Biochemist: The target is a KOW domain-containing protein from Ktedonobacter.

Target sequence: MAEEQLQLGDRVQVIGQWPKGAKGKITRFVNDSSYAESLALVVFDRPHRLKGTVYPSSWYKPGKLQRI

Starting minibinder sequence: SELKLLDESTDLNQELVELAEKGASYKTLKKTAEKIIKVVKKMGSKDAEEMVKKVEKAIKKFKNEKLRVPIAHILLDDILPIYEKALSQ

Predicted complex (target, then binder):
Amino acid sequence: MAEEQLQLGDRVQVIGQWPKGAKGKITRFVNDSSYAESLALVVFDRPHRLKGTVYPSSWYKPGKLQRI
Amino acid sequence: SELKLLDESTDLNQELVELAEKGASYKTLKKTAEKIIKVVKKMGSKDAEEMVKKVEKAIKKFKNEKLRVPIAHILLDDILPIYEKALSQ
């Protein structure tokens, strides 16, 4: 459920987190060795803005991403 | 107000992301994250308690240099739904 077989280049949608419903592509992984957890960098199809700052990408736990 | 406190904590969280991306030290990241905790604790709500726990968990993970940028972003992404909900009310 929370852990998926996500891979570099997968197209994904953000679920349950900011930016809600954002779509993009996984471009990097970093492992959290303490919990065998992969963290994924998603480059969004469109940059997202928050309080005057533009975020072209963000990081997610696999359970917050759904492959599309 | 609660909205003002959430707004302030969000500003600090964005600063935390910027600092992490600039390669700021563990000490600097921890200090900034502790400011978030101080602001959020003033709310006194159940949401505030959850936010504090998330920030405390992030501080522990900042000890690993490779996790600093990813964890700072995840913290922001994780807390923002609370702020957006407050804005919509």

All structures and binding outcomes here are computed predictions, not measurements.

With the starting design as the reference, which direction does binding move with D7N+L76F?

Structural biologist: Sharply downward, in the prediction. In binder helix 1, D7 forms a salt bridge with target K51, which neutral asparagine reduces to a hydrogen bond. In helix 4, F76 keeps leucine's contacts with target L50 and Y55 and reaches W18, but binder Q14 stops packing against L50. Lost charge or added bulk could be responsible.

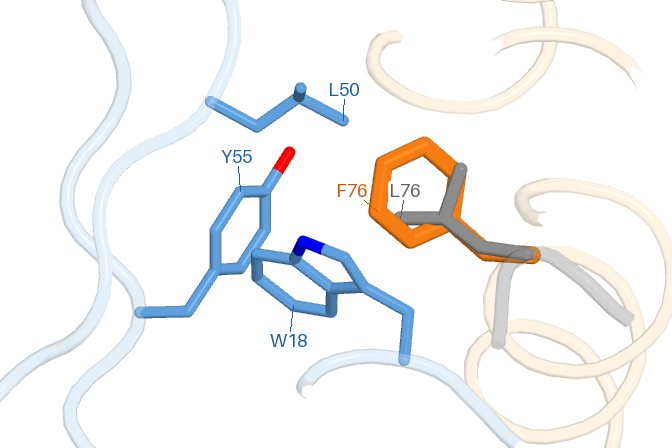
L76F beside target W18, L50 and Y55, with the old side chain gray, the new one orange and target residues blue. Here and below, any dashes link polar atoms that lie close in one sampled model; the text goes by what most predictions agree on, which may be fewer bonds.

Biochemist: Is binding gained or reduced with L76M+E84Q?

Structural biologist: Predicted binding is greatly reduced. In the reference, binder L76 rests against target L50 and Y55, while binder E84 hydrogen-bonds to target W18. The mutant cannot be placed reliably on the target, so there are no new contacts to explain the loss.

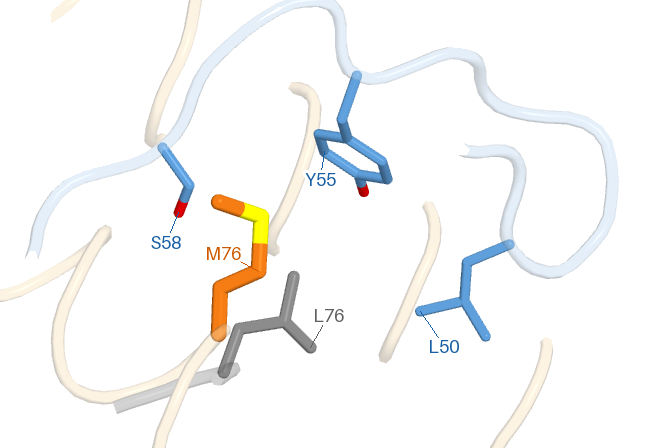
L76M laid onto the reference pose, near target L50, Y55 and S58.

Biochemist: Does D7T+D11Y bring stronger binding than the reference?

Structural biologist: No, modelled binding weakens greatly. Both binder aspartates form salt bridges with target K51. T7 hardly reaches that lysine, and Y11 lies against it without offering a charge. I infer that K51 favors acidic partners over simple packing.

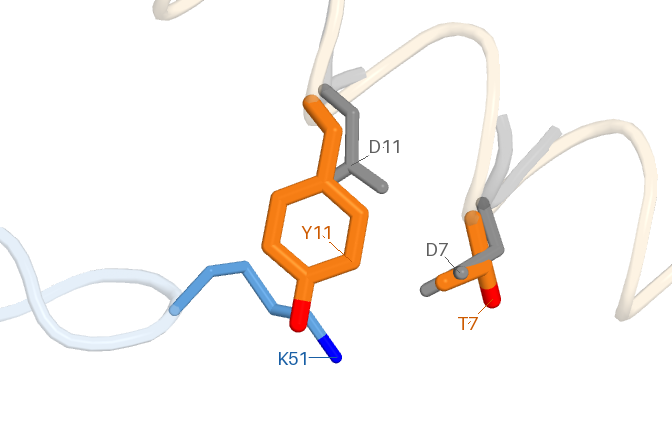
D7T+D11Y around target K51.

Biochemist: After K61E+H73Q+D78V, does binding go down?

Structural biologist: Yes, it is predicted to fall steeply. In the reference, binder K61 in helix 3 leans on target Y35. Binder H73 hydrogen-bonds to target S58 and touches W59, and binder D78 hydrogen-bonds to target Q17. The mutant has no dependable bound structure, so the cause stays open.

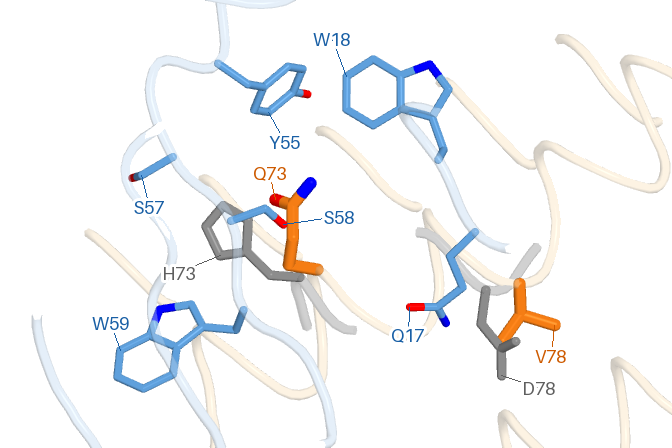
H73Q+D78V laid onto the reference pose, near target Q17, S58 and W59.

Biochemist: Which way does binding move with D7F+Q14M?

Structural biologist: Far downward, as computed. Binder F7 gives up the salt bridge and only grazes target K51. Binder Q14 hydrogen-bonds to target Y55 and the L50 backbone; methionine instead packs against L50, K51, T53 and Y55. Binder E84 also loses its bond to target W18. The added packing apparently fails to repay the lost polar contacts.

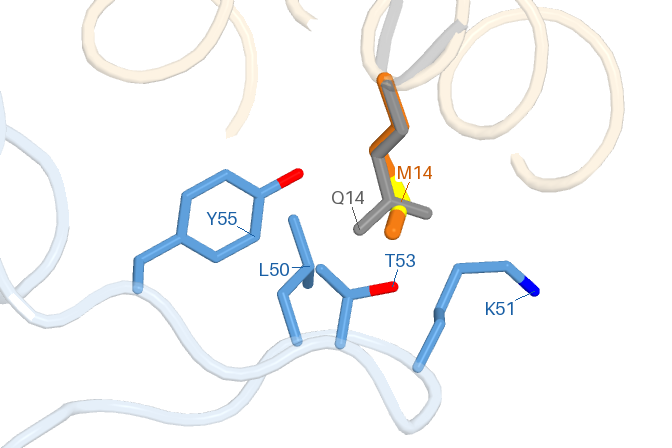
Q14M among target L50, K51, T53 and Y55.

Biochemist: Is binding gained or reduced with E18S+K54S+D77N?

Structural biologist: Gained, in the prediction, and this mutant becomes the reference. Binder positions 18 and 54 have no stable target contact before or after. In helix 4, N77 keeps aspartate's hydrogen bond to target S58 and its packing with Q17 and Y60, while a backbone-to-backbone bond with W18 gives way to a bond with the W59 backbone. Binder I74 also gains contact with target K61, and binder E84 loses its W18 bond. Unlike aspartate, asparagine has a side chain that donates hydrogen bonds, which may suit this spot, though the serines could also contribute.

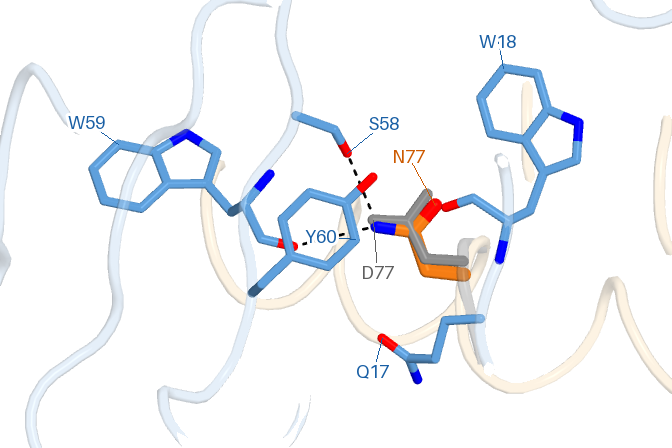
D77N among target Q17, W18, S58, W59 and Y60.

Biochemist: Does K61P+N77V+E84L bind more strongly than this new reference?

Structural biologist: No, much weaker binding is expected, and no trustworthy bound arrangement emerges. Valine lacks the hydrogen-bonding amide of binder N77. Proline may disrupt helix 3 where binder K61 meets target Y35, whereas binder E84 only brushes target W18 in the reference. These remain chemical guesses.

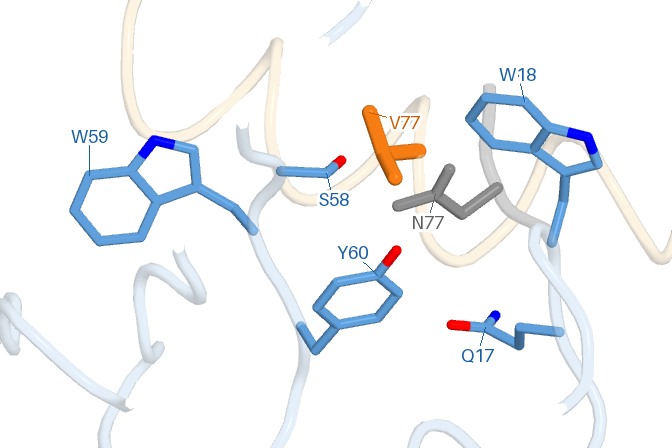
N77V laid onto the reference pose, near target S58, W59 and Y60.

Biochemist: Does binding drop after P81T+L87A?

Structural biologist: No, predicted binding rises instead, so both replacements join the reference. Both lie in binder helix 4. Position 81 only skims target G16 and Q17 as either residue, and position 87 makes no lasting contact, so the contacts don't explain the gain. Removing proline restores a backbone NH and might steady the helix, but neither replacement is tested alone.

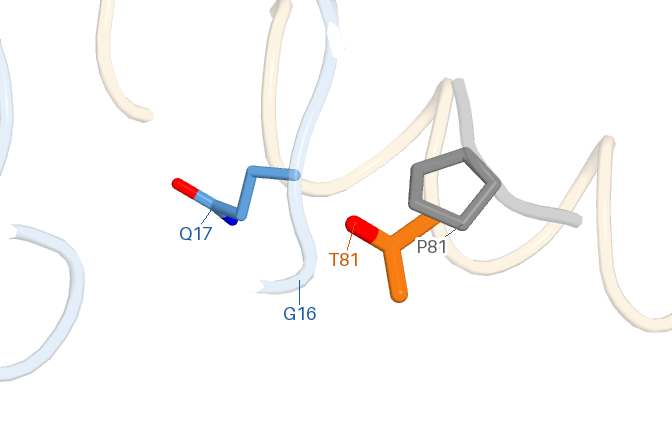
P81T beside target G16 and Q17.

Biochemist: Which direction does Q14F+L80M take binding?

Structural biologist: Downward, by prediction. Binder F14 lies against target T53 and Y55 but loses glutamine's hydrogen bonds and its packing with L50. Binder M80 touches target W18 and L50, just as leucine does. New contacts elsewhere, including a bond from binder T81 to the target W18 backbone, don't rescue it. A rigid ring may fit position 14 poorly, though M80 could share the blame.

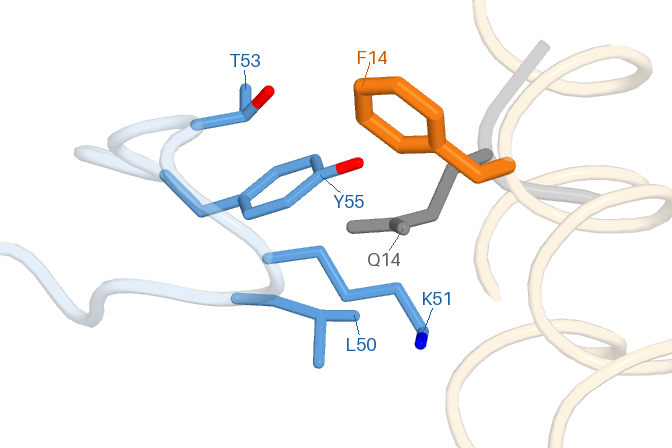
Q14F among target L50, K51, T53 and Y55.

Biochemist: Is binding gained or reduced with T10L+V17Y?

Structural biologist: Heavily reduced, as modelled. Both helix 1 residues scarcely reach the target in the reference. Now L10 presses against target L50 and K51, and binder Y17 against target Y55, while binder Q14 loses its packing with L50. The larger side chains may crowd that neighbor out of place.

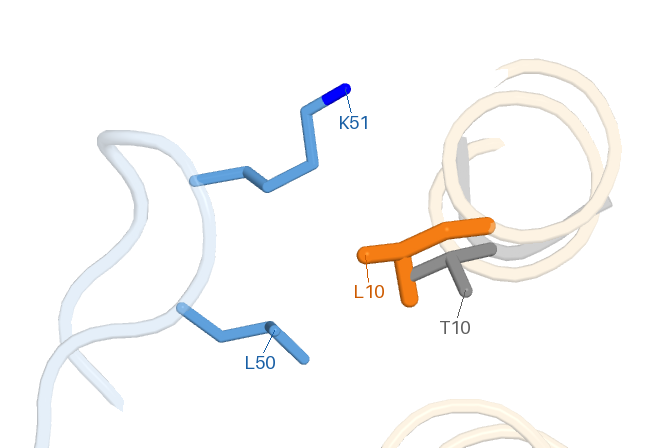
T10L beside target L50 and K51.

Biochemist: Does L67N+L76M give stronger binding than the reference?

Structural biologist: No, computed binding weakens. Binder L67 rests on target D32, whereas asparagine merely brushes target V30. Binder M76 keeps target Y55 but loses L50, as does binder L80. Although binder T10 picks up L50 and T81 gains contacts, helix 4's looser hold on that hydrophobic residue may matter more.

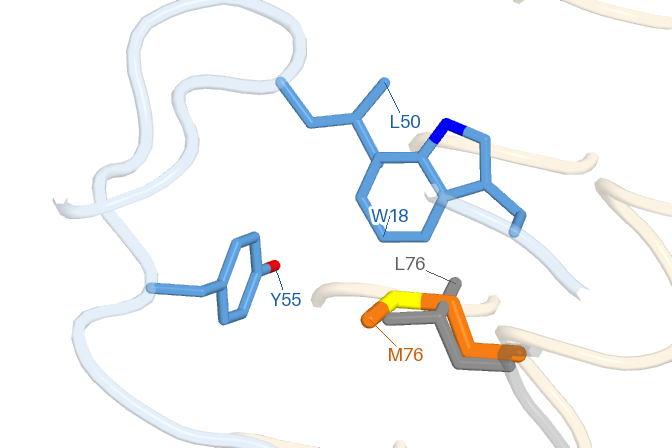
L76M beside target W18, L50 and Y55.

Biochemist: After K61E+P70N+E84L, is binding lower?

Structural biologist: Yes, far lower in the prediction. Binder N70 adds target L39 to proline's contact with W59, and binder L84 newly reaches target W18. However, binder K61 forms a salt bridge with target D32 in this reference, and glutamate retains only the Y35 contact. Putting an acid near D32 is a plausible cost, though not an isolated one.

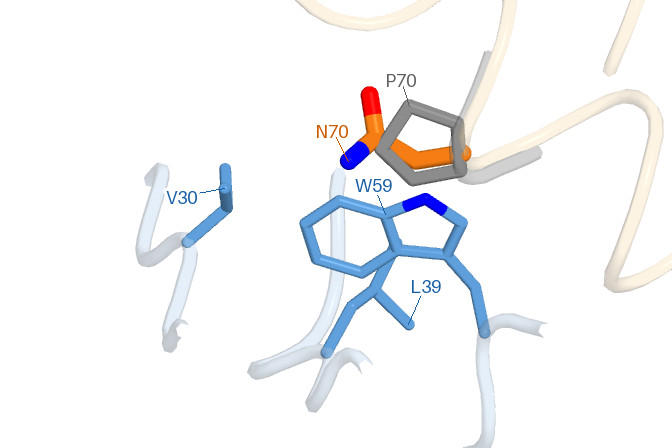
P70N near target V30, L39 and W59.

Biochemist: Where does binding move with V17F+I74L?

Structural biologist: Steeply downward, as predicted. Binder F17 settles against target Y55, which valine hardly reaches. Binder L74 keeps isoleucine's contacts with target Y60 and K61 and adds L39. These gains don't explain the loss. Both mutants with an aromatic ring at binder position 17 fare badly, suggesting limited room, but each carries another replacement.

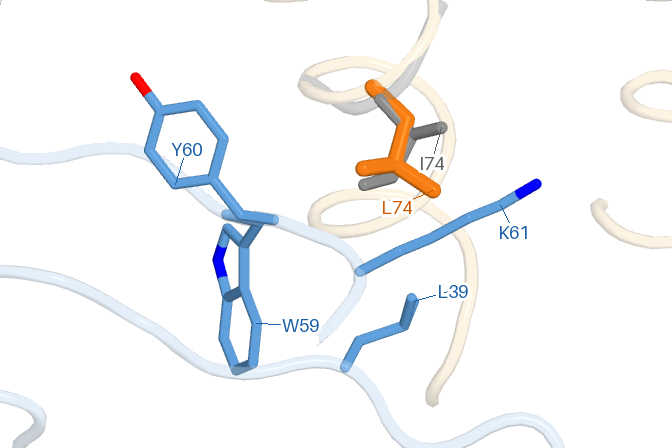
I74L among target L39, W59, Y60 and K61.

Biochemist: Is binding gained or reduced with Q14Y+H73D?

Structural biologist: A large reduction is predicted. Like phenylalanine, binder Y14 contacts target T53 and Y55 while giving up L50 and glutamine's hydrogen bonds. Binder D73 stays against target W59 and bonds to its backbone, but loses histidine's hydrogen bond and packing with S58. Either change could hurt.

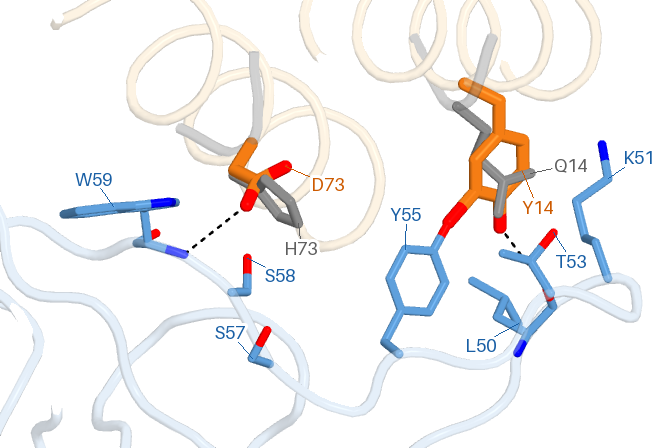
Q14Y+H73D with target L50, T53, Y55, S58 and W59.

Biochemist: Does P70N+L76V+D78N strengthen binding over the reference?

Structural biologist: No, modelled binding is much weaker. Binder N70 again touches target L39 and W59, and binder N78 preserves the hydrogen bond to target Q17. The shorter V76 loses target L50 and scarcely reaches Y55, and binder Q14 also stops packing with L50. Binder L80 and Y83 gain contacts on this hydrophobic patch, but may be poor substitutes. The lost proline or charge could matter too.

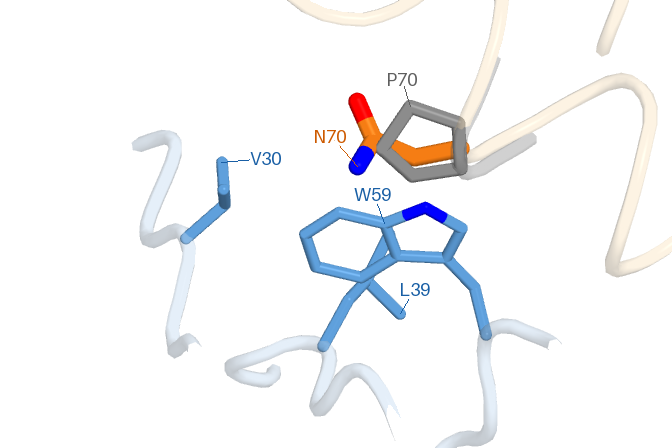
P70N beside target V30, L39 and W59.

Biochemist: Does binding go down after Q14M+K57R?

Structural biologist: No, it is predicted to stay about level, and the reference stands. Binder position 57 has no persistent target contact either way. M14 trades glutamine's hydrogen bonds for packing across target L50, K51 and Y55, while binder D11 and T81 gain contacts. Unlike the rings, flexible methionine keeps L50, which may be why it is tolerated. This points toward D7F in the earlier D7F+Q14M loss, although the background differs.

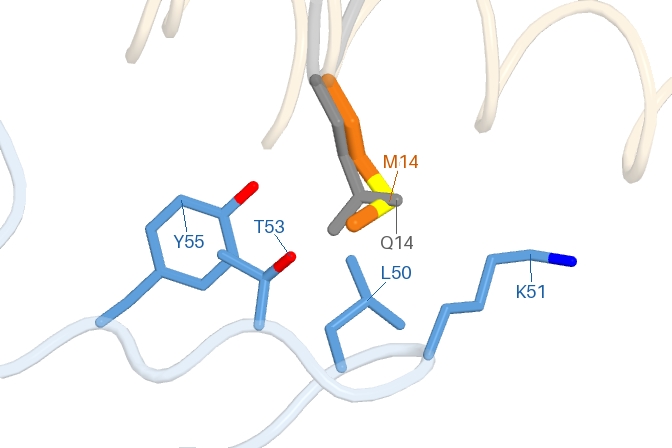
Q14M with target L50, K51, T53 and Y55.

Biochemist: Which direction does binding move with K57R+N77Q?

Structural biologist: Nowhere; computed binding stays roughly flat, so neither replacement is kept. Binder R57 again makes no stable contact. Q77 retains the bond to target S58 and packing with Y60, and swaps the W59 backbone bond for bonds to Y60 and the W18 backbone. Binder D78 loses its bond to target Q17, so gains and losses may cancel.

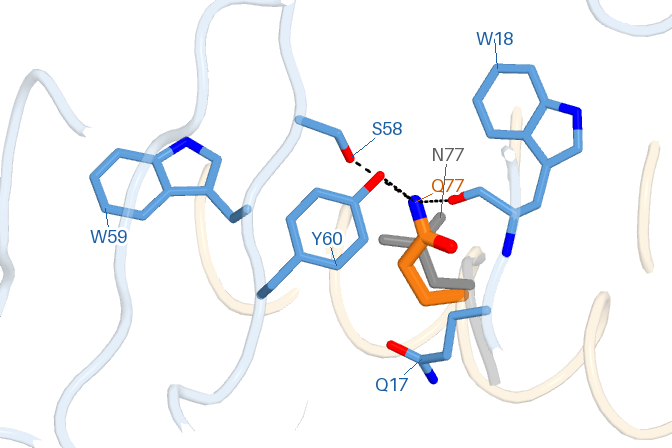
N77Q among target Q17, W18, S58, W59 and Y60.

Biochemist: Is binding gained or reduced with Q14M+P70A+N77Q?

Structural biologist: Neither; predicted binding is essentially unchanged, and the reference stays. Binder M14 again substitutes packing for hydrogen bonds. Q77 bonds to target S58, Y60 and the W18 backbone, while binder D78 loses target Q17. Binder A70 keeps target W59 and adds L39, suggesting that proline is not essential there.

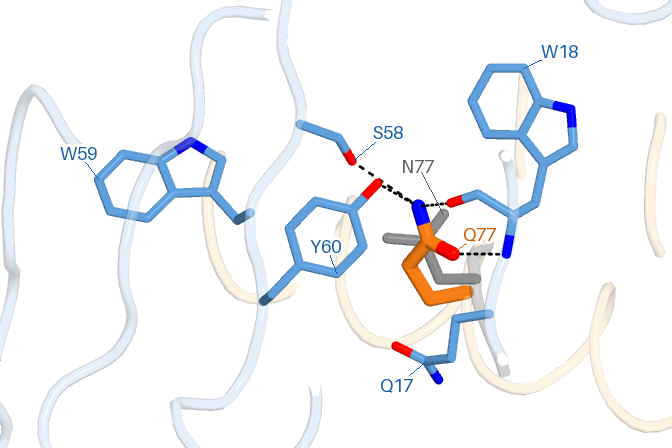
N77Q with target Q17, W18, S58, W59 and Y60.

Biochemist: Which design comes out best overall?

Structural biologist: The one carrying E18S+K54S+D77N+P81T+L87A. It is predicted to bind better than the starting design, with a confidently modelled interface.

Final sequence: SELKLLDESTDLNQELVSLAEKGASYKTLKKTAEKIIKVVKKMGSKDAEEMVKSVEKAIKKFKNEKLRVPIAHILLNDILTIYEKAASQ

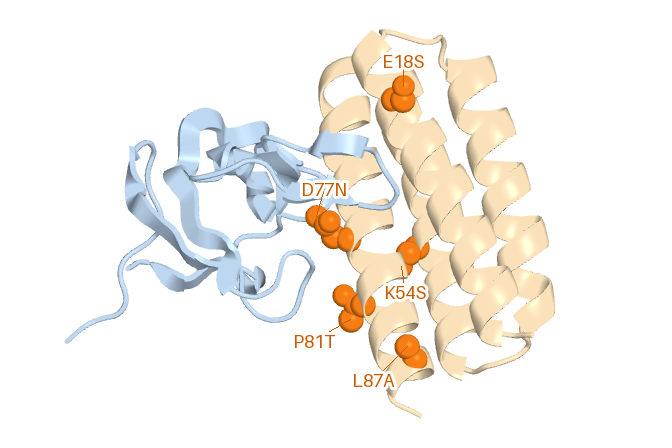
The final complex, with the target pale blue, the binder pale orange and side chains that differ from the start as orange spheres.

Biochemist: What does this target want from a binder?

Structural biologist: The predictions favor hydrophobic packing flanked by matched charges. Binder L76 and L80 cover target L50, Y55 and W18, while binder P70 and I74 meet target W59 and Y60. Acids at binder positions 7 and 11 pair with target K51, and lysine at binder position 61 pairs with target D32.

For hydrogen bonds, they favor histidine at binder position 73 and a neutral amide, asparagine or glutamine, at 77, both facing target S58. Position 14 accepts glutamine or methionine against target L50, and position 70 tolerates alanine. Threonine at 81 with alanine at 87 is favored as a pair.

Every mutant combines replacements, so individual preferences are inferences. Still, the predictions argue against removing the helix 1 acids that meet target K51, reversing the charge at binder position 61, replacing L76, or putting aromatic rings at 14 or 17. Extra contacts alone are a poor guide to predicted binding.